User: The target is a winged helix-turn-helix transcriptional regulator from Bacillota. How does the starting minibinder sit on it?

Target: MGDLEKKLITDEFNENERKILAYLYSNGRITVKKASEIIEMSDATARKLLRALVDKEVLCWHGNSKRDPRQYYTLISE

Starting design: SNRKLRVLETQIRIALTVIKPGENPSNRDLRVAIRRLRRLANKAATMPILRKNRQVYKRVLVRILTILLKKAKNPKIKRAIRRLRRFARRIQ

Predicted complex (target, then binder):
Amino acid sequence: MGDLEKKLITDEFNENERKILAYLYSNGRITVKKASEIIEMSDATARKLLRALVDKEVLCWHGNSKRDPRQYYTLISE
Amino acid sequence: SNRKLRVLETQIRIALTVIKPGENPSNRDLRVAIRRLRRLANKAATMPILRKNRQVYKRVLVRILTILLKKAKNPKIKRAIRRLRRFARRIQ
């Protein structure tokens, strides 16, 4: 059957999420400001999108606190 | 461990984001997917995980590459997929 194909080839990511993922493959890290620039939306919208991807275990957040000016996100890794 | 296998499977889903379900992928999208999957295959070959878990991941990689091979039309891309699948089959 095609169960593995359906599990691994999905449409779970929208256009803005795919732009962020492509950027991460090329650059390794992304900030809220860069994500906002890429998707052409507010920082608040970009932050919500990045947070949702962390909650889905697609990204990892890196920072000392929620207000850390150097916080960034990466693709999930072990 | 099972966590490392789950993370690798998630990485495969992310690697394949350039390919939409139910659509024929372009040559460019296939090249991107192959590049991403090659990095994951190399990682799987060297990861310190239990042998039986590595074999499960190997089978997933081989099967997904077989699916991509059926979607590919360009001969150079088919050869690249076959080469990567051969590498994945040899993972111990």

Reply: All structures and verdicts on binding here come from computation, with no measurements behind them. The binder's first helix lies across the target, with Ile14 against target Leu21, Tyr25 and Val58, and Gln11 hydrogen-bonded to the backbone of target Ile76. Its second helix reaches target Tyr25 and Glu78, while its third covers target Leu4, Glu5, Leu8 and Ile9.

User: With that design as the reference, what does the mutation Thr17Pro do?

Reply: This candidate is far inferior by the score. Thr17 rests against target Phe13, but with proline no reliable pose emerges. Proline lacks the backbone NH that a helix needs, so it probably distorts the main binding helix.

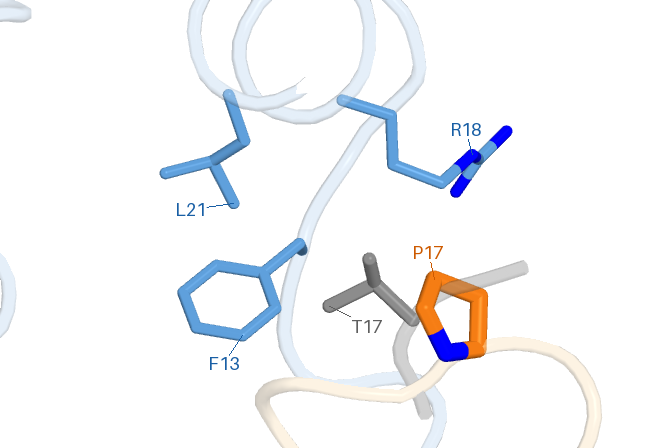
Thr17Pro overlaid on the earlier pose near target Phe13, Arg18 and Leu21, with the old side chain gray, the new one orange and target residues blue. Throughout, dashed lines are the polar contacts of just the one model drawn; only those that persist from model to model count as bonds in the text.

User: What about Ala15Ser with Leu30Val?

Reply: The pair is superior by the score and becomes the reference. Ser15 keeps alanine's backbone hydrogen bond to target Tyr25 and adds another through its hydroxyl. Position 30, in the second helix, has no lasting target contact either way. The extra bond is a plausible cause, though neither mutation is tried alone.

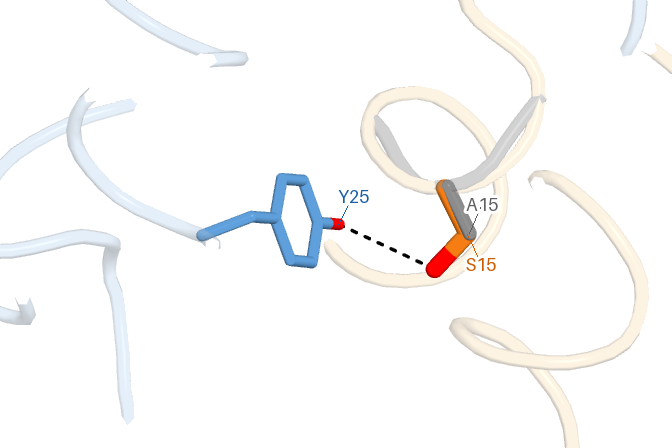
Ala15Ser beside target Tyr25.

User: And Pro21His on top of those?

Reply: By the score it is superior, so His21 is carried forward too. Pro21 lies against target Ile9, Thr10 and Asp11, whereas histidine hydrogen-bonds to Asp11 and leans on target Arg18. A polar ring seems to suit this charged patch. The pose also shifts: binder Ile14 gains target Leu75, Leu16 moves from target Leu8 to Ile9, and Ser15 trades its backbone bond for packing against target Tyr25.

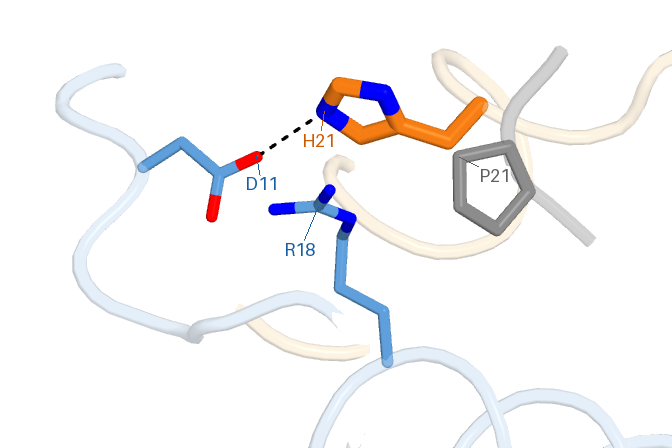
Pro21His with target Asp11 and Arg18, the old binder overlaid on the new pose.

User: How does Gln11Ala compare?

Reply: It is far inferior to the reference by the score. Alanine cannot make glutamine's hydrogen bond to the backbone of target Ile76, and the pose becomes uncertain. That bond likely helps fix the first helix in place.

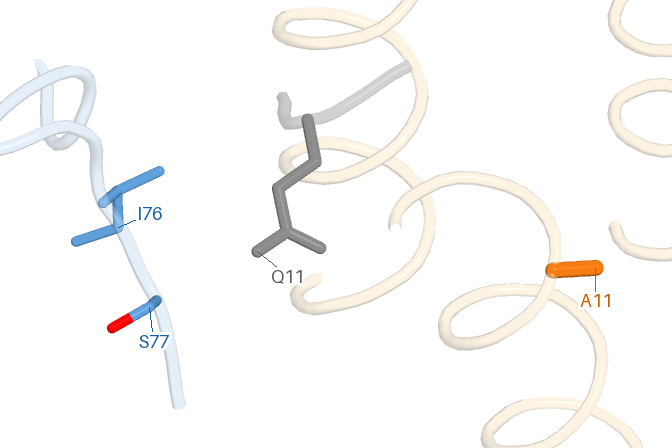
Gln11Ala overlaid on the earlier pose near target Ile76 and Ser77.

User: What happens with Glu9Ile?

Reply: The score makes it markedly inferior. Both side chains touch target Leu8 from the first helix, and binder Ile12 and Arg13 even gain contacts. Isoleucine looks a natural partner for leucine, so the contacts leave this drop unexplained.

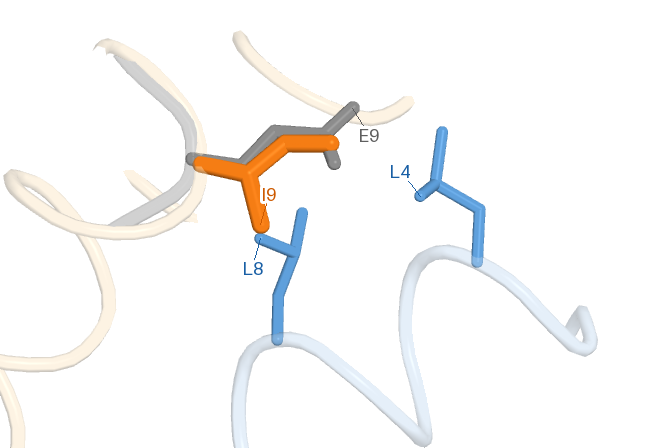
Glu9Ile near target Leu4 and Leu8.

User: And Val56Leu, in the third helix?

Reply: That one is inferior by a wide margin in the score. Valine sits against target Leu4 and Glu5, while leucine keeps Leu4 but exchanges Glu5 for Met1. Binder Leu16 also loses target Ile9, and Val18 loses target Leu21. Valine's compact shape may be what seats the helices well.

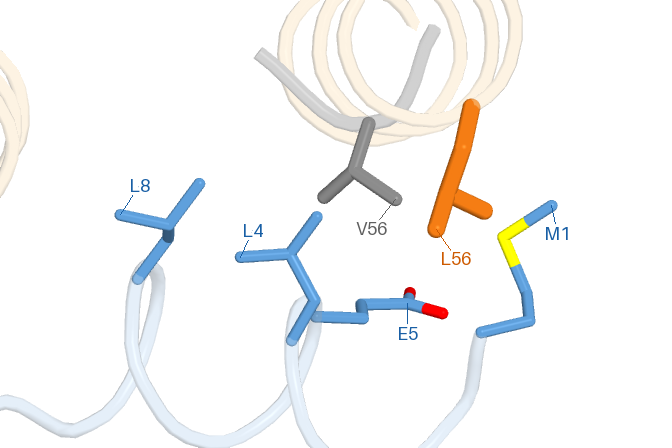
Val56Leu among target Met1, Leu4, Glu5 and Leu8.

User: Where does Thr10Ile land?

Reply: It is much inferior by the score. Isoleucine retains threonine's contacts with target Val58 and Ile76 and adds Glu57, but binder Ile14 loses target Leu75 and Ser15 stops packing against target Tyr25. The extra bulk may nudge the first helix out of position.

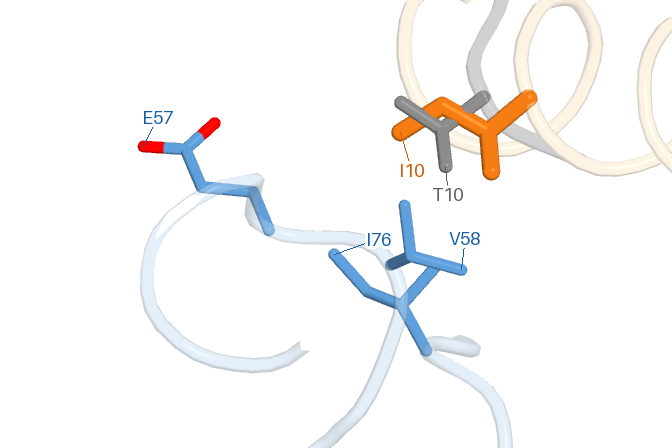
Thr10Ile beside target Glu57, Val58 and Ile76.

User: What do Arg28Leu and Ala33Gly do together?

Reply: They are about level by the score, and the reference stays. Leu28 gives up arginine's hydrogen bond to the backbone of target Ser26, while position 33 only grazes target Tyr25 as either residue. This bond from the second helix appears dispensable.

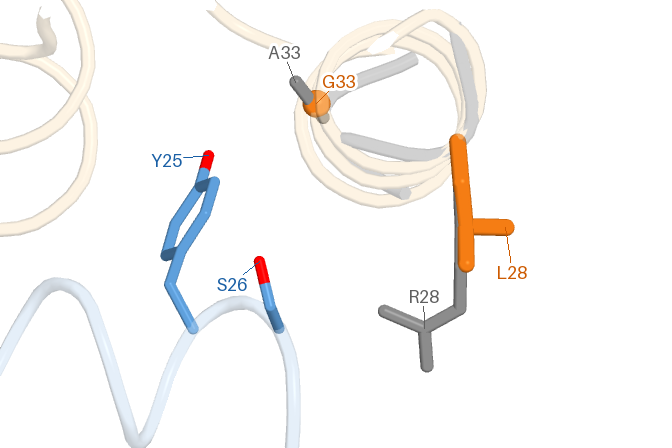
Arg28Leu and Ala33Gly near target Tyr25 and Ser26.

User: How about Asn53Ile with Val56Pro?

Reply: By the score, this candidate is heavily inferior. Loop residue 53 lets go of target Leu4, and Pro56 touches only target Met1 in place of Leu4 and Glu5. Binder Arg59 also loses its salt bridge to target Glu5. Proline could disturb the third helix, but either mutation may contribute.

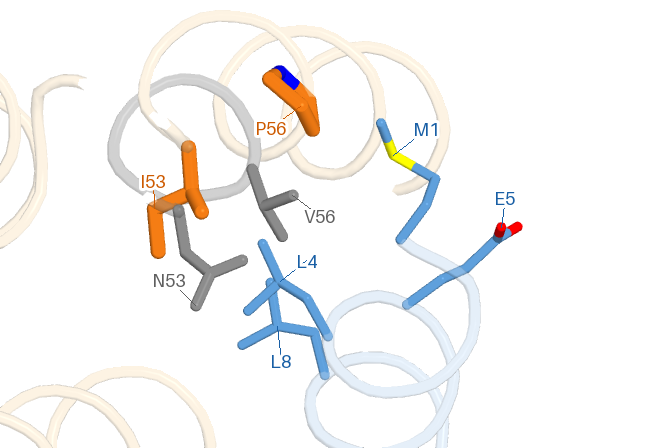
Val56Pro and Asn53Ile near target Met1, Leu4, Glu5 and Leu8.

User: What comes of Tyr57Arg?

Reply: The result is far inferior by the score. Tyrosine's ring covers target Leu4 and Leu8, whereas arginine finds no stable partner on the target. A flexible, charged side chain is presumably a poor cover for two leucines.

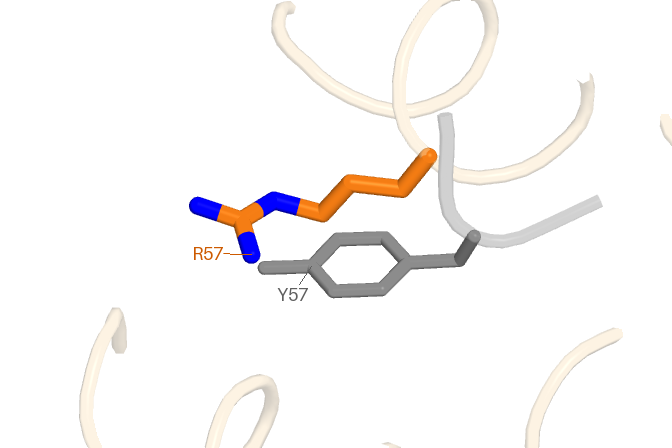
Tyr57Arg, with the old binder overlaid on the new pose and no target residue near enough to draw.

User: Back in the first helix, what about Val7His?

Reply: It proves sharply inferior by the score. Valine nestles against target Ile76 and Ser77; histidine keeps Ile76 and hydrogen-bonds to the backbone of Ser77. Farther along, however, binder Thr17 loses its bond to target Asp11 and Val18 leaves target Ala22. The new bond may come at the cost of the whole helix's fit.

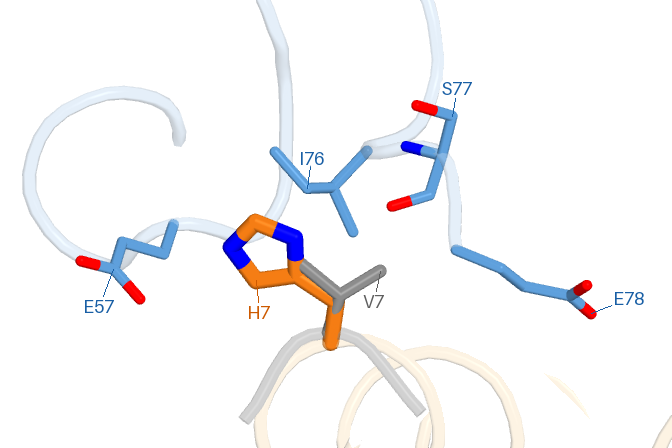
Val7His near target Glu57, Ile76, Ser77 and Glu78.

User: And Val18Ile combined with His21Asn?

Reply: The score rates the combination as far inferior. Ile18 still meets target Leu21, Ala22 and Tyr25, and Asn21 still bonds to target Asp11 and touches Arg18. Elsewhere, binder Ile14 loses target Leu75 and Leu16 loses target Ile9. Exact shape may matter even when partners are unchanged, though the two effects cannot be separated.

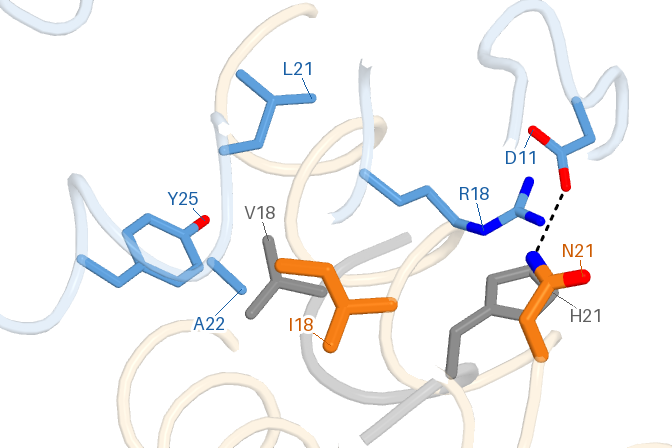
Val18Ile and His21Asn with target Asp11, Arg18, Leu21, Ala22 and Tyr25.

User: What is the verdict on Asp29Tyr with Val60Phe?

Reply: Together they are greatly inferior by the score. Tyr29 replaces a hydrogen bond to target Ser26 with packing against Ala22, Tyr23 and Ser26. Phe60 leaves valine's place on target Leu8 and Ile9 for Met1, Leu4 and Glu5. Either ring could be too large for the existing fit.

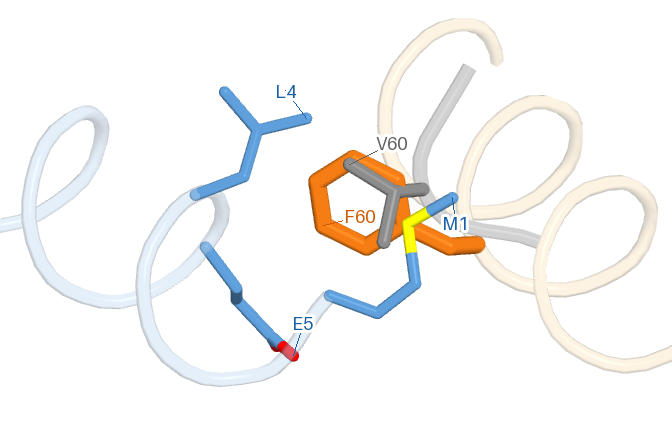
Val60Phe near target Met1, Leu4 and Glu5, the old binder overlaid on the new pose.

User: How do Ile14Leu and Val32His fare?

Reply: This pair is also far inferior by the score. Leu14 keeps target Leu21, Tyr25 and Val58 but swaps Leu75 for Phe13. His32 preserves valine's contact with target Tyr25, bonds to its backbone and reaches Ser26. The pocket may prefer isoleucine's branching, but His32 could equally be responsible.

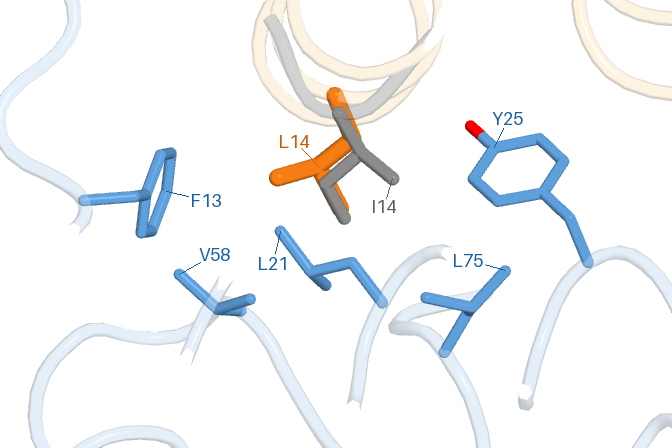
Ile14Leu among target Phe13, Leu21, Tyr25, Val58 and Leu75.

User: What about Leu16Ile?

Reply: By the score it is substantially inferior. The side chain moves from target Ile9 to Leu8, and binder Arg28 and Arg36 lose their bonds to the backbone of target Ser26 and Tyr25. Branching closer to the helix backbone probably alters how the binder settles.

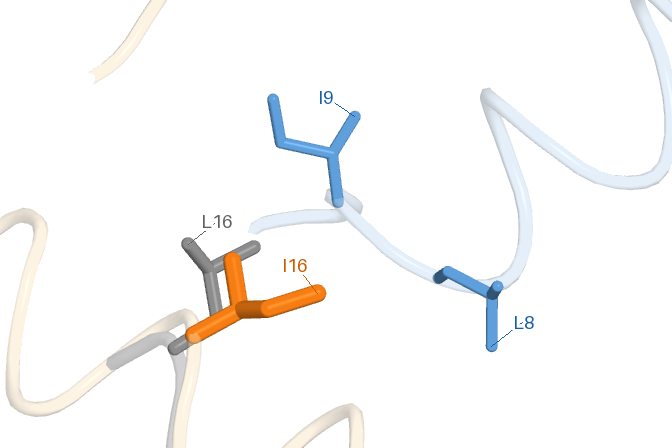
Leu16Ile beside target Leu8 and Ile9.

User: And Ile14Lys?

Reply: Lysine is far inferior by the score. Isoleucine fills the hydrophobic pocket of target Leu21, Tyr25, Val58 and Leu75, and with lysine no dependable pose is found. Burying a charge there is likely to be costly.

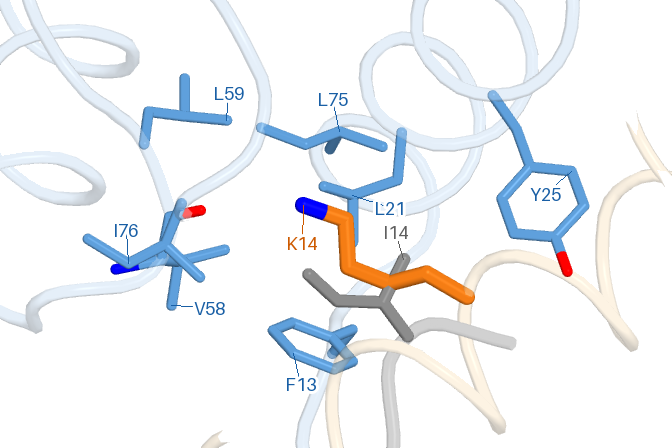
Ile14Lys overlaid on the earlier pose among target Phe13, Leu21, Tyr25, Val58, Leu59, Leu75 and Ile76.

User: What does Arg13Glu change?

Reply: It leaves the candidate much inferior by the score. Arginine lies along target Leu8. Glutamate instead touches target Phe13 and forms a salt bridge with Lys7, but it also sits close to the negative Glu12. Repulsion and the lost Leu8 packing may outweigh the new bridge.

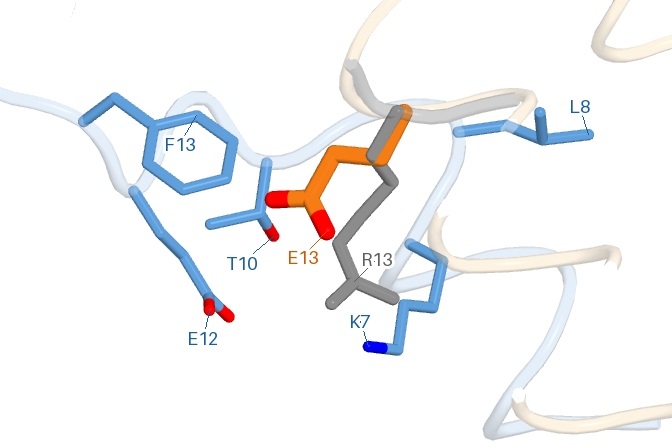
Arg13Glu near target Lys7, Leu8, Thr10, Glu12 and Phe13.

User: How does Ala33Ile do?

Reply: The score is essentially unchanged, so it is not adopted. Isoleucine rests against target Tyr25, which alanine merely brushes, while binder Arg28 loses its bond to target Ser26. Along with the earlier glycine, this suggests a tolerant position at the edge of the interface.

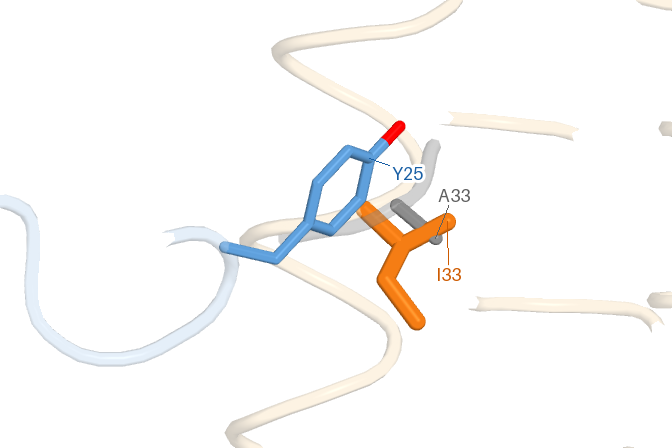
Ala33Ile beside target Tyr25.

User: And Arg6Ile with Arg13Asp?

Reply: The score places them as far inferior. Ile6 gives up a salt bridge to target Glu57 and hardly reaches it. Asp13 loses target Leu8 and, like glutamate before it, lies near target Glu12. Both remove a positive charge near an acidic target residue, so both may contribute.

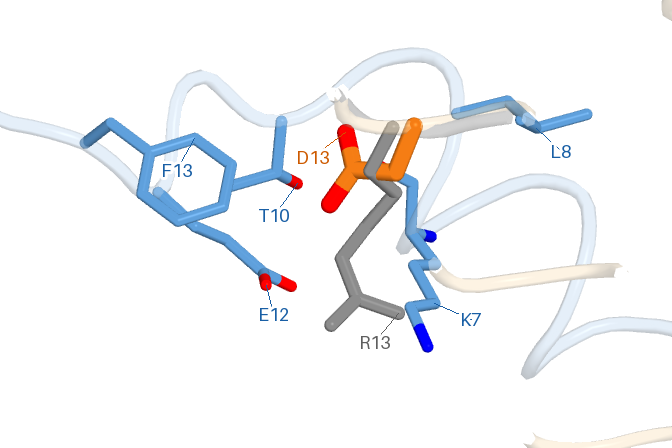
Arg13Asp near target Lys7, Leu8, Thr10, Glu12 and Phe13.

User: Which design is best overall?

Reply: The one carrying Ala15Ser, Pro21His and Leu30Val. It is far superior to the start by the score, and its predicted interface is confident.

Final design: SNRKLRVLETQIRISLTVIKHGENPSNRDVRVAIRRLRRLANKAATMPILRKNRQVYKRVLVRILTILLKKAKNPKIKRAIRRLRRFARRIQ

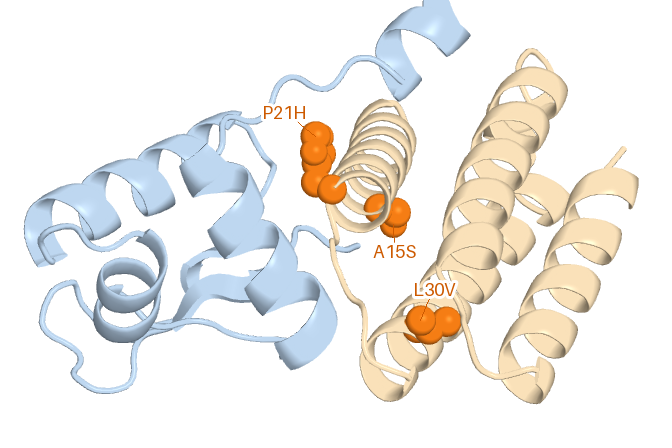
The final complex, with the target pale blue, the binder pale orange and side chains that differ from the start as orange spheres.

User: So what does this target want from a binder?

Reply: The predictions favor a closely fitted first helix, with hydrophobic Ile14 in the pocket around target Leu21 and Val58, and Val18 alongside. Compact Val7 and Thr10 suit the surface around target Ile76, and Leu16 suits target Ile9. Polar groups appear to anchor the helix: Gln11 to the backbone of target Ile76, Thr17 and His21 to target Asp11, and probably Ser15 to target Tyr25. Arginine is favored at binder position 13, and possibly at 6, near the target's glutamates.

From the third helix, the predictions favor aromatic Tyr57 and compact valines at 56 and probably 60, covering target Leu4, Leu8 and Ile9. Binder positions 28 and 33 look forgiving.

They argue against proline within the binding helices, charge at 14 or 57, acids at 13, isoleucine at 9, and extra bulk at 7, 10 or 56. A new local contact often accompanies losses elsewhere, so the fit of the whole interface is the better guide.